Designing a minibinder against a peptidase inhibitor I78 family protein

An exposed strand edge poses a particular chemical problem: its backbone groups can hydrogen-bond to water as well as to a partner, so a binder must replace that water while accommodating the side chains nearby. On this target, a peptidase inhibitor I78 family protein, the edge runs through a mix of greasy, aromatic and charged residues.

Target sequence: MAPTQGSQDTPDRYVGLDAESAERQAHDRGWSTVRQLPPGAIITMEYRAGRLNFEVRDGTVTRAWKG

Starting binder, 94 residues: MLELIRFLGKRIEKEVGVNVKVEKLPGNEAKVSLVAKRSKLKDIVKLLKREVKKSKGKRREQVKLMLDGFESLYERAKHLSGKLPFVLIFPNVN

Predicted complex (target, then binder):
Amino acid sequence: MAPTQGSQDTPDRYVGLDAESAERQAHDRGWSTVRQLPPGAIITMEYRAGRLNFEVRDGTVTRAWKG
Amino acid sequence: MLELIRFLGKRIEKEVGVNVKVEKLPGNEAKVSLVAKRSKLKDIVKLLKREVKKSKGKRREQVKLMLDGFESLYERAKHLSGKLPFVLIFPNVN
Repeated sequence: MAPTQGSQDTPDRYVGLDAESAERQAHDRGWSTVRQLPPGAIITMEYRAGRLNFEVRDGTVTRAWKG
Repeated sequence: MLELIRFLGKRIEKEVGVNVKVEKLPGNEAKVSLVAKRSKLKDIVKLLKREVKKSKGKRREQVKLMLDGFESLYERAKHLSGKLPFVLIFPNVN
């Protein structure tokens, strides 16, 4: 099942939320996977359809983007 | 969907002038790889937007999925210069 990821969801809505709660909400809204990353993580120019990325600091989502 | 990805990959190569590698992965996924300047992603986005306008139903949804990916990478690369290695992974390609 690969819905049009993010078409009806805006990643910015998760910024400021508790990461555990944000991940549950993201799955409820149709994201297939959630990747949580520490601040400063080195990542490549990779886009994975259906994945939502969170930068998490001290349990709180500080940035969110799809791919 | 894999056939559509391969078809559009070849169109991107011809019309945009970049090499596009399409690999079938385990788990019903496809990997699309290219090394290109950010400006080539803009050209790819334009091509895919035209394809969306020509498409209906399931094909349109599949092209939009590709468009979303290239638009996302185009935006993420806005502070970078030179040729970059871009990778896109799409599920449910059978």

The binder's third strand pairs with the target's backbone at Met45, Tyr47 and Ala49, and its third helix lies against Met45, Tyr47 and Trp65. All structures and effects on binding here are computed estimates, with no experimental test behind them. Every change is made in the binder, and each mutant is compared with the parent sequence, meaning the best design up to that point.

1. What happens when Arg76Phe, Leu80Phe and Pro91Ser are made together? The mutant is predicted to destabilize the complex. In the parent sequence, Arg76 reaches from the third helix to hydrogen-bond with the backbone of target Thr44 and Glu46 and rests against Met45 and Trp65. Binder Leu80 and Pro91 only graze target Met45 and Ala49, respectively. Phenylalanine cannot supply arginine's hydrogen bonds, but the mutant has no reliable modeled placement and no single change can be blamed. None is kept.

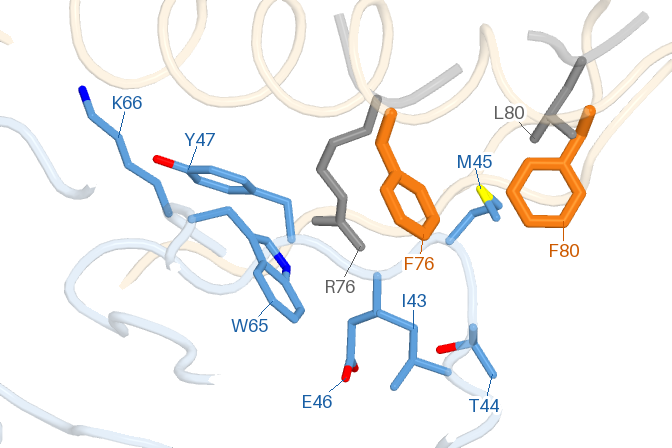
Arg76Phe and Leu80Phe near target Thr44, Met45, Glu46 and Trp65, with old side chains in gray, new ones in orange and target residues in blue. Dashes in these pictures mark polar contacts in a single prediction; some don't hold up in repeat predictions, and the text doesn't count them.

2. What does Arg76Gln do by itself? Predicted stability stays about the same. Glutamine gives up the bonds to the backbone of target Thr44 and Glu46, but still lies against Met45 and Trp65 and now hydrogen-bonds to Trp65. A long, neutral polar side chain can apparently stand in for the positive charge. Arg76 stays.

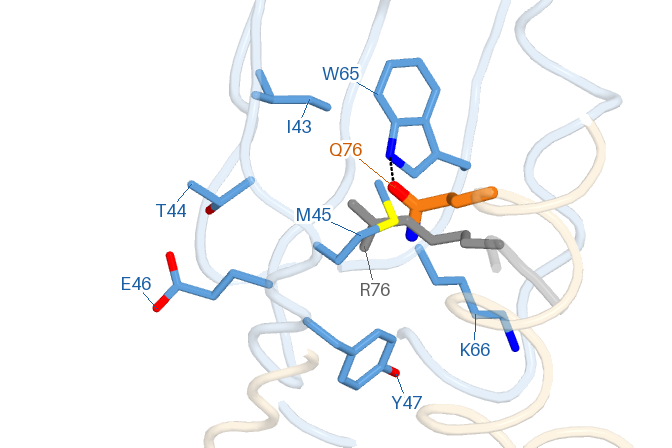
Arg76Gln with target Thr44, Met45, Glu46 and Trp65.

3. How does the combination of Arg76Phe, Ile89Phe and Asn92Pro fare? It is predicted to destabilize the complex. Ile89, in the pairing strand, normally makes backbone hydrogen bonds with target Tyr47 and Ala49 and leans on Arg48, while Asn92 has no lasting target contact. The mutant alters both the helix and the strand, and its position on the target is too uncertain to show which matters. The parent sequence stands.

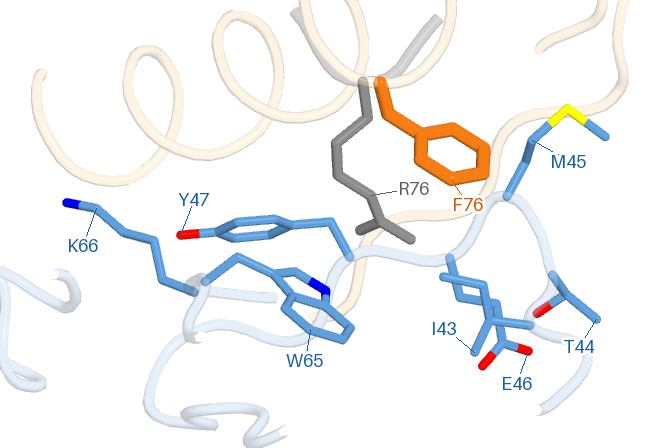
Arg76Phe with target Thr44, Met45, Glu46 and Trp65.

4. What follows from Ala36Met, Leu65Asn and Leu88Ile? The prediction is essentially unchanged. Binder position 36 is in a loop clear of the target. In the helix, Leu65 touches target Ala49, whereas asparagine only brushes Ser7, and binder Pro91 settles against Ala49 instead. Isoleucine at strand position 88 keeps leucine's contact with target Tyr47. Leu65 seems dispensable in this combination, but the changes are not carried forward.

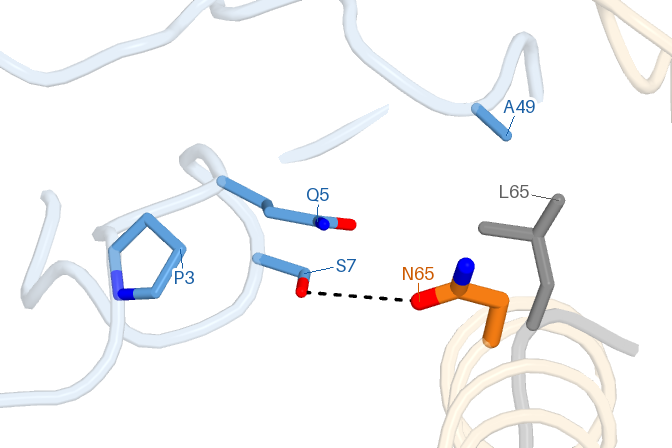
Leu65Asn with target Gln5, Ser7 and Ala49.

5. What is the effect of Val87Thr in the pairing strand? This change is predicted to stabilize the complex. Both residues make backbone hydrogen bonds with target Met45 and Tyr47 and sit against Glu46, so the contacts do not explain the gain. Threonine keeps the branched shape that suits a strand, and its hydroxyl may be a better neighbor than a methyl for the charged Glu46. The mutant becomes the parent sequence.

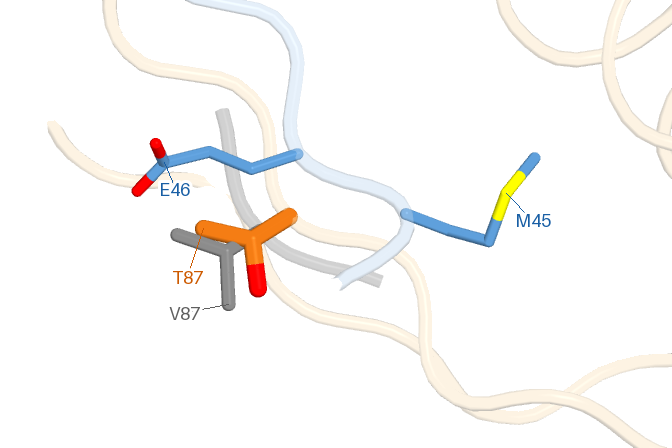
Val87Thr beside target Met45 and Glu46.

6. How does the third helix respond to Ser72Thr? The complex is predicted to be about as stable as before. Threonine still meets target Tyr47 but lacks serine's hydrogen bond to the Lys66 backbone. Binder Arg76 takes up a bond to that backbone while leaving Trp65, and binder Asp68 gains one to Tyr47. These exchanges may roughly cancel, and Ser72 is retained.

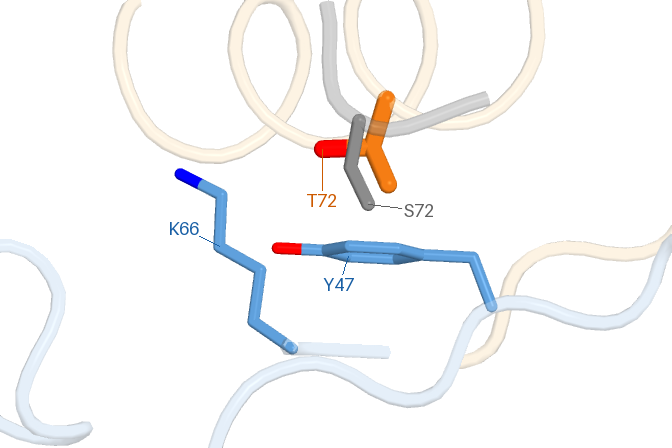
Ser72Thr with target Tyr47 and Lys66.

7. What comes of Gly27Lys? It has no appreciable predicted effect. Neither glycine nor lysine makes a steady target contact from this binder loop, so the added charge probably just faces solvent. The change is not kept.

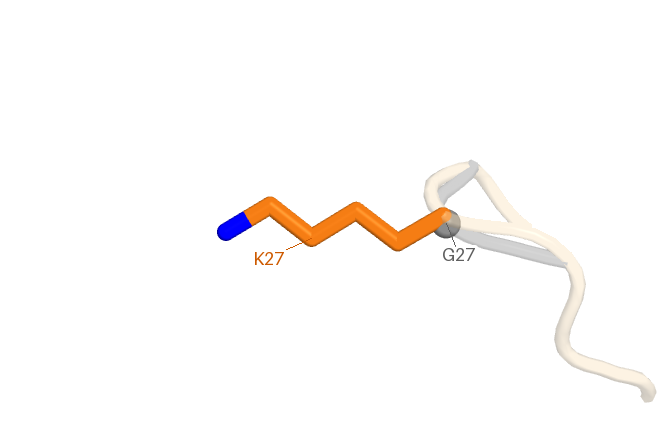
Gly27Lys, with no target residue close enough to be drawn.

8. What does Leu80Phe do on its own? Predicted stability holds roughly level. Leucine in this loop hardly reaches target Met45, whereas the larger ring packs against it, and binder Leu84 joins in. Extra hydrophobic contact therefore does not guarantee a gain. The result also suggests that Leu80Phe alone does not account for the first mutant's outcome. Leu80 remains.

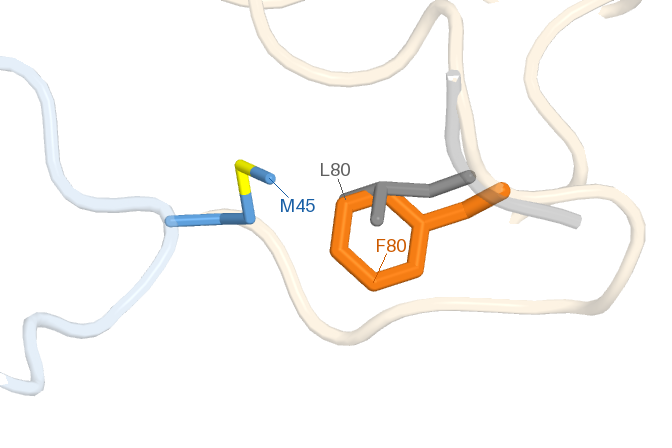
Leu80Phe next to target Met45.

9. What results from Arg76Phe, Pro85Met and Pro91Trp together? They are predicted to destabilize the complex severely. The parent's prolines only skim the target, Pro85 at Met45 and Pro91 at Ala49, but may help shape the chain at either end of the pairing strand. The mutant also removes the hydrogen-bonding side chain of Arg76, and it finds no dependable placement. Every mutant with Phe76 has lost ground, though always with other changes present, so its role is only suspected. All three changes are dropped.

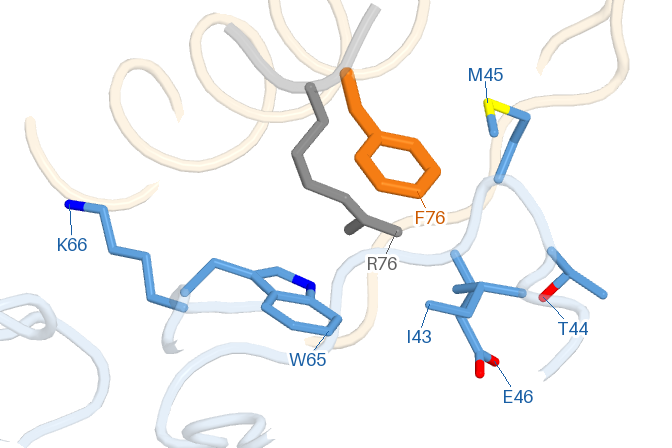
Arg76Phe with target Thr44, Met45, Glu46, Trp65 and Lys66.

10. What happens with Glu29Ala, in the binder's second strand? The predicted stability scarcely moves. Alanine loses the salt bridge to target Arg48. Elsewhere, binder Pro91 gains contact with Ala49, and Arg76 leaves Trp65 and replaces Ser72 in bonding to the Lys66 backbone. The salt bridge may be worth little, as is common for ion pairs that compete with water. Glu29 stays.

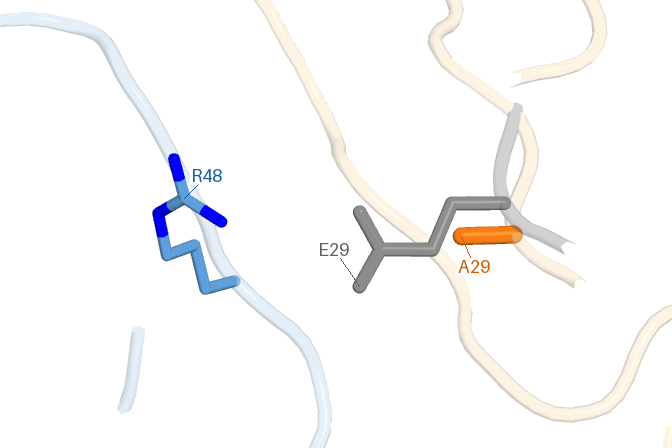
Glu29Ala with target Arg48.

11. How does Glu29Gln compare with the parent sequence? It too is predicted to leave stability much as it is. Glutamine has glutamate's length without its charge, and the salt bridge to target Arg48 fades to a slight touch. With no other contacts shifting, this is cleaner evidence that the charge pair contributes little. The parent sequence is unchanged.

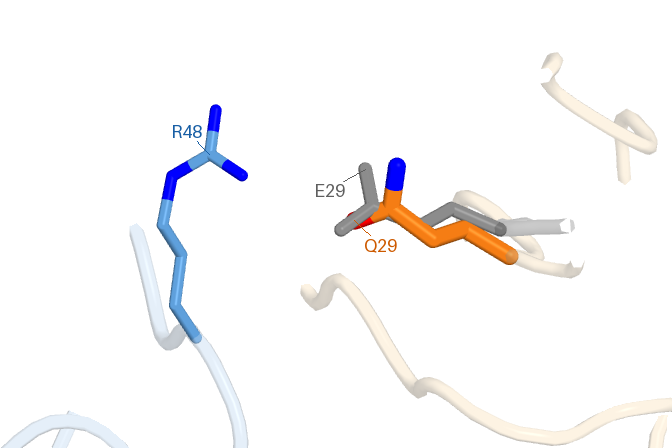
Glu29Gln with target Arg48.

12. What does Ser72Ile do? The change is predicted to destabilize the complex. Isoleucine packs against target Tyr47 and Lys66 but cannot make serine's bond to the Lys66 backbone, and binder Arg76 shifts from Trp65 toward Ile43. Threonine is also branched and also loses that bond without a penalty, so the likelier problem is greater bulk, or a wholly nonpolar group beside the target's backbone. Ser72 is kept.

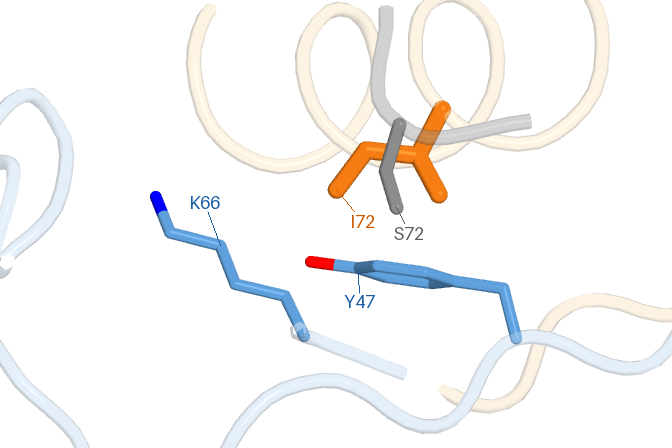
Ser72Ile with target Tyr47 and Lys66.

13. What is the joint effect of Gly69Leu, Pro85Leu and Ile89Glu? The mutant is predicted to destabilize the complex greatly. In the parent sequence, helix residue Gly69 just touches target Tyr47, Pro85 just touches Met45, and Ile89 pairs with the target strand beside Arg48. Leucine might crowd Tyr47, and glutamate suits strands less well than isoleucine, even with an arginine nearby. With no trustworthy arrangement of the complex and three changes at once, these remain guesses. None is adopted.

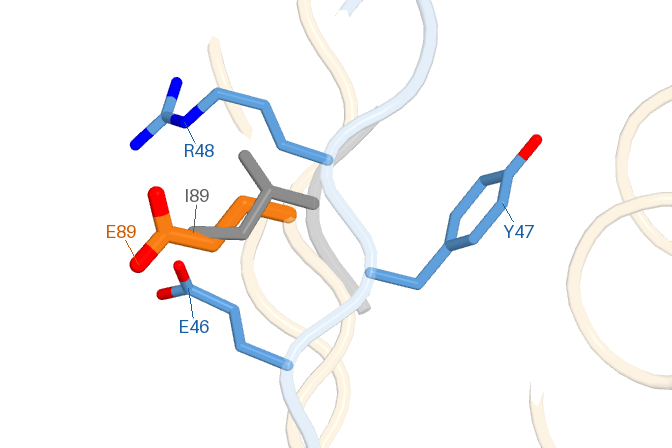
Ile89Glu, with the mutant laid onto the parent's pose, near target Glu46, Tyr47 and Arg48.

14. What does reversing a charge with Arg76Glu do? It is predicted to destabilize the complex. Glutamate forms a salt bridge with target Arg63 and still touches Trp65, but loses Met45 and the backbone bonds to Thr44 and Glu46. Binder Leu73 and Leu80 pick up contacts with Glu46 and Met45, respectively. Since glutamine tolerates losing the same bonds, the likely trouble is a negative group that cannot donate hydrogen bonds, placed near target Glu46 and backbone carbonyls. Arg76 stays.

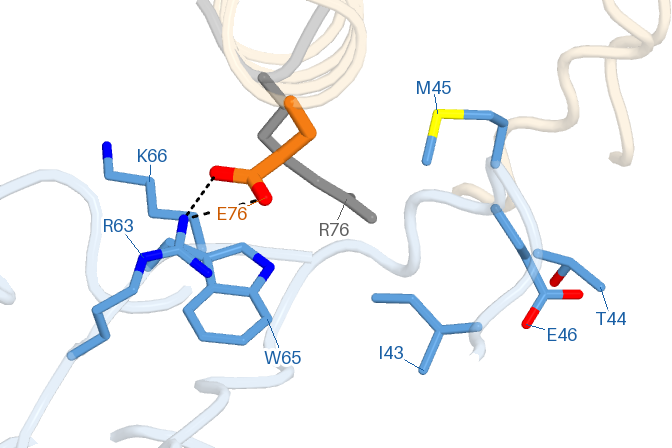
Arg76Glu with target Met45, Glu46, Arg63 and Trp65.

15. How does Phe86Pro, in the loop leading into the pairing strand, affect the design? The mutant is predicted to stabilize the complex. Proline keeps phenylalanine's contact with target Met45, and binder Leu84 and Pro85 now close in on it too. Arg76 leaves Met45 and Trp65 and takes over the bond to the Lys66 backbone from Ser72. Consecutive prolines may hold the loop in a shape that cups the methionine. This change joins Val87Thr in the parent sequence.

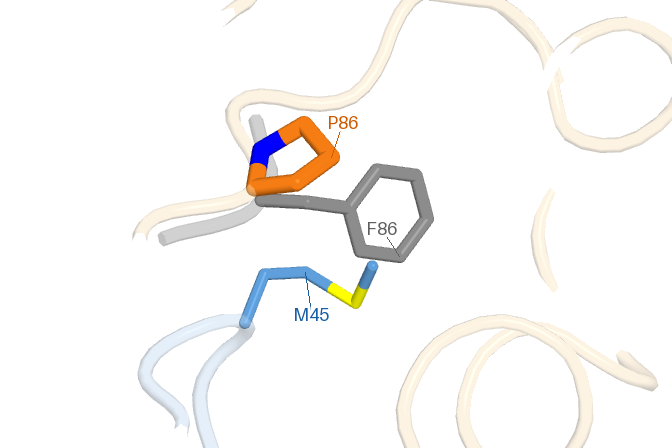
Phe86Pro against target Met45.

16. What is the result of Ile89Val? Shortening this side chain is predicted to destabilize the complex. Valine preserves the backbone bonds to target Tyr47 and Ala49 and the contact with Arg48. However, binder Leu84 and Pro85 come away from Met45, and the bond to the Lys66 backbone passes from Arg76 back to Ser72. Isoleucine's extra carbon may help seat the whole strand, although the local contacts do not show how. Ile89 is retained.

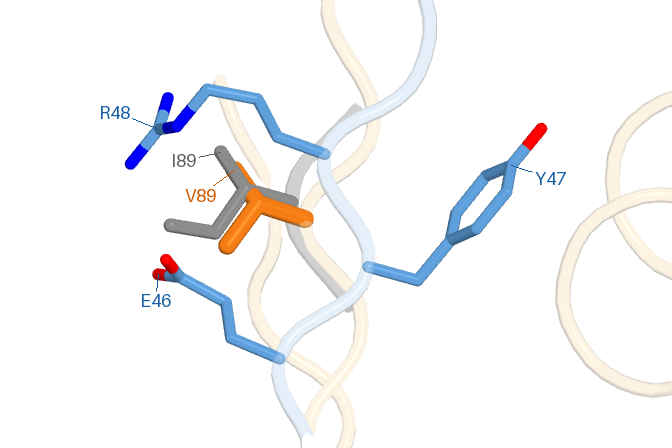
Ile89Val with target Glu46, Tyr47 and Arg48.

17. What do Gly27Lys, Ser72Thr and Asn94Gln do in combination? Together they are predicted to stabilize the complex. Binder positions 27 and 94 have no steady target contact before or after. Ser72 touches target Tyr47, and threonine extends that packing to Lys66. Since Arg76 already holds the Lys66 backbone, threonine may now add contact without costing a hydrogen bond. Still, Gly27Lys and Ser72Thr are each neutral on an earlier parent and Asn94Gln is untested alone, so no one change earns the credit. All three are carried forward.

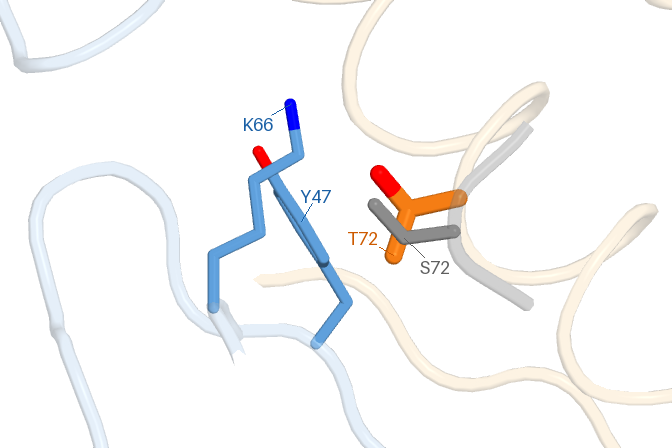
Ser72Thr with target Tyr47 and Lys66.

This mutant is the best design overall, carrying Gly27Lys, Ser72Thr, Phe86Pro, Val87Thr and Asn94Gln. Its interface is modeled with confidence, and its complex is predicted to be far more stable than the starting one.

Final sequence: MLELIRFLGKRIEKEVGVNVKVEKLPKNEAKVSLVAKRSKLKDIVKLLKREVKKSKGKRREQVKLMLDGFETLYERAKHLSGKLPPTLIFPNVQ

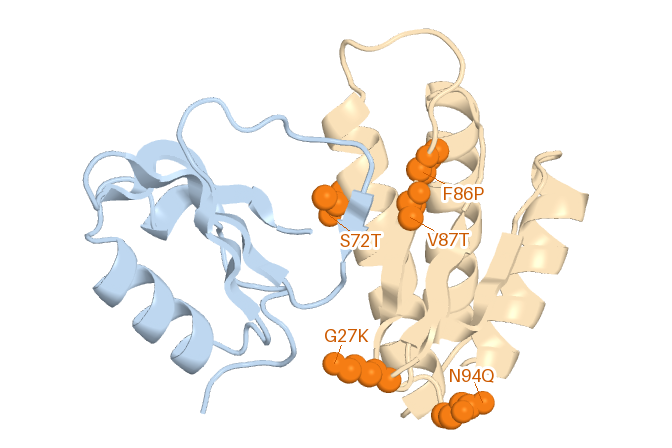
The whole final complex, with the target in pale blue, the binder in pale orange and side chains that differ from the start as orange spheres.

The predictions favor a binder whose strand pairs with the backbone of target Met45, Tyr47 and Ala49. On that strand, threonine is preferred to valine at binder position 87, isoleucine is preferred to valine at 89, and a hydrophobic residue at 88 covers target Tyr47. Target Met45 is enclosed by binder Leu73, Ala77, Leu84, Pro85 and Pro86, with proline favored over phenylalanine at 86.

On the binder's helix, the models favor serine or threonine at 72, beside target Tyr47 and Lys66, and a long hydrogen-bond donor at 76, either arginine or, on the starting design, glutamine. The salt bridge from binder position 29 to target Arg48 appears optional. The predictions argue against isoleucine at 72, glutamate at 76 and valine at 89. Phenylalanine at 76, bulk at 69, phenylalanine or glutamate at 89 and replacement of Pro85 or Pro91 also deserve caution, though the evidence against them comes only from combined changes.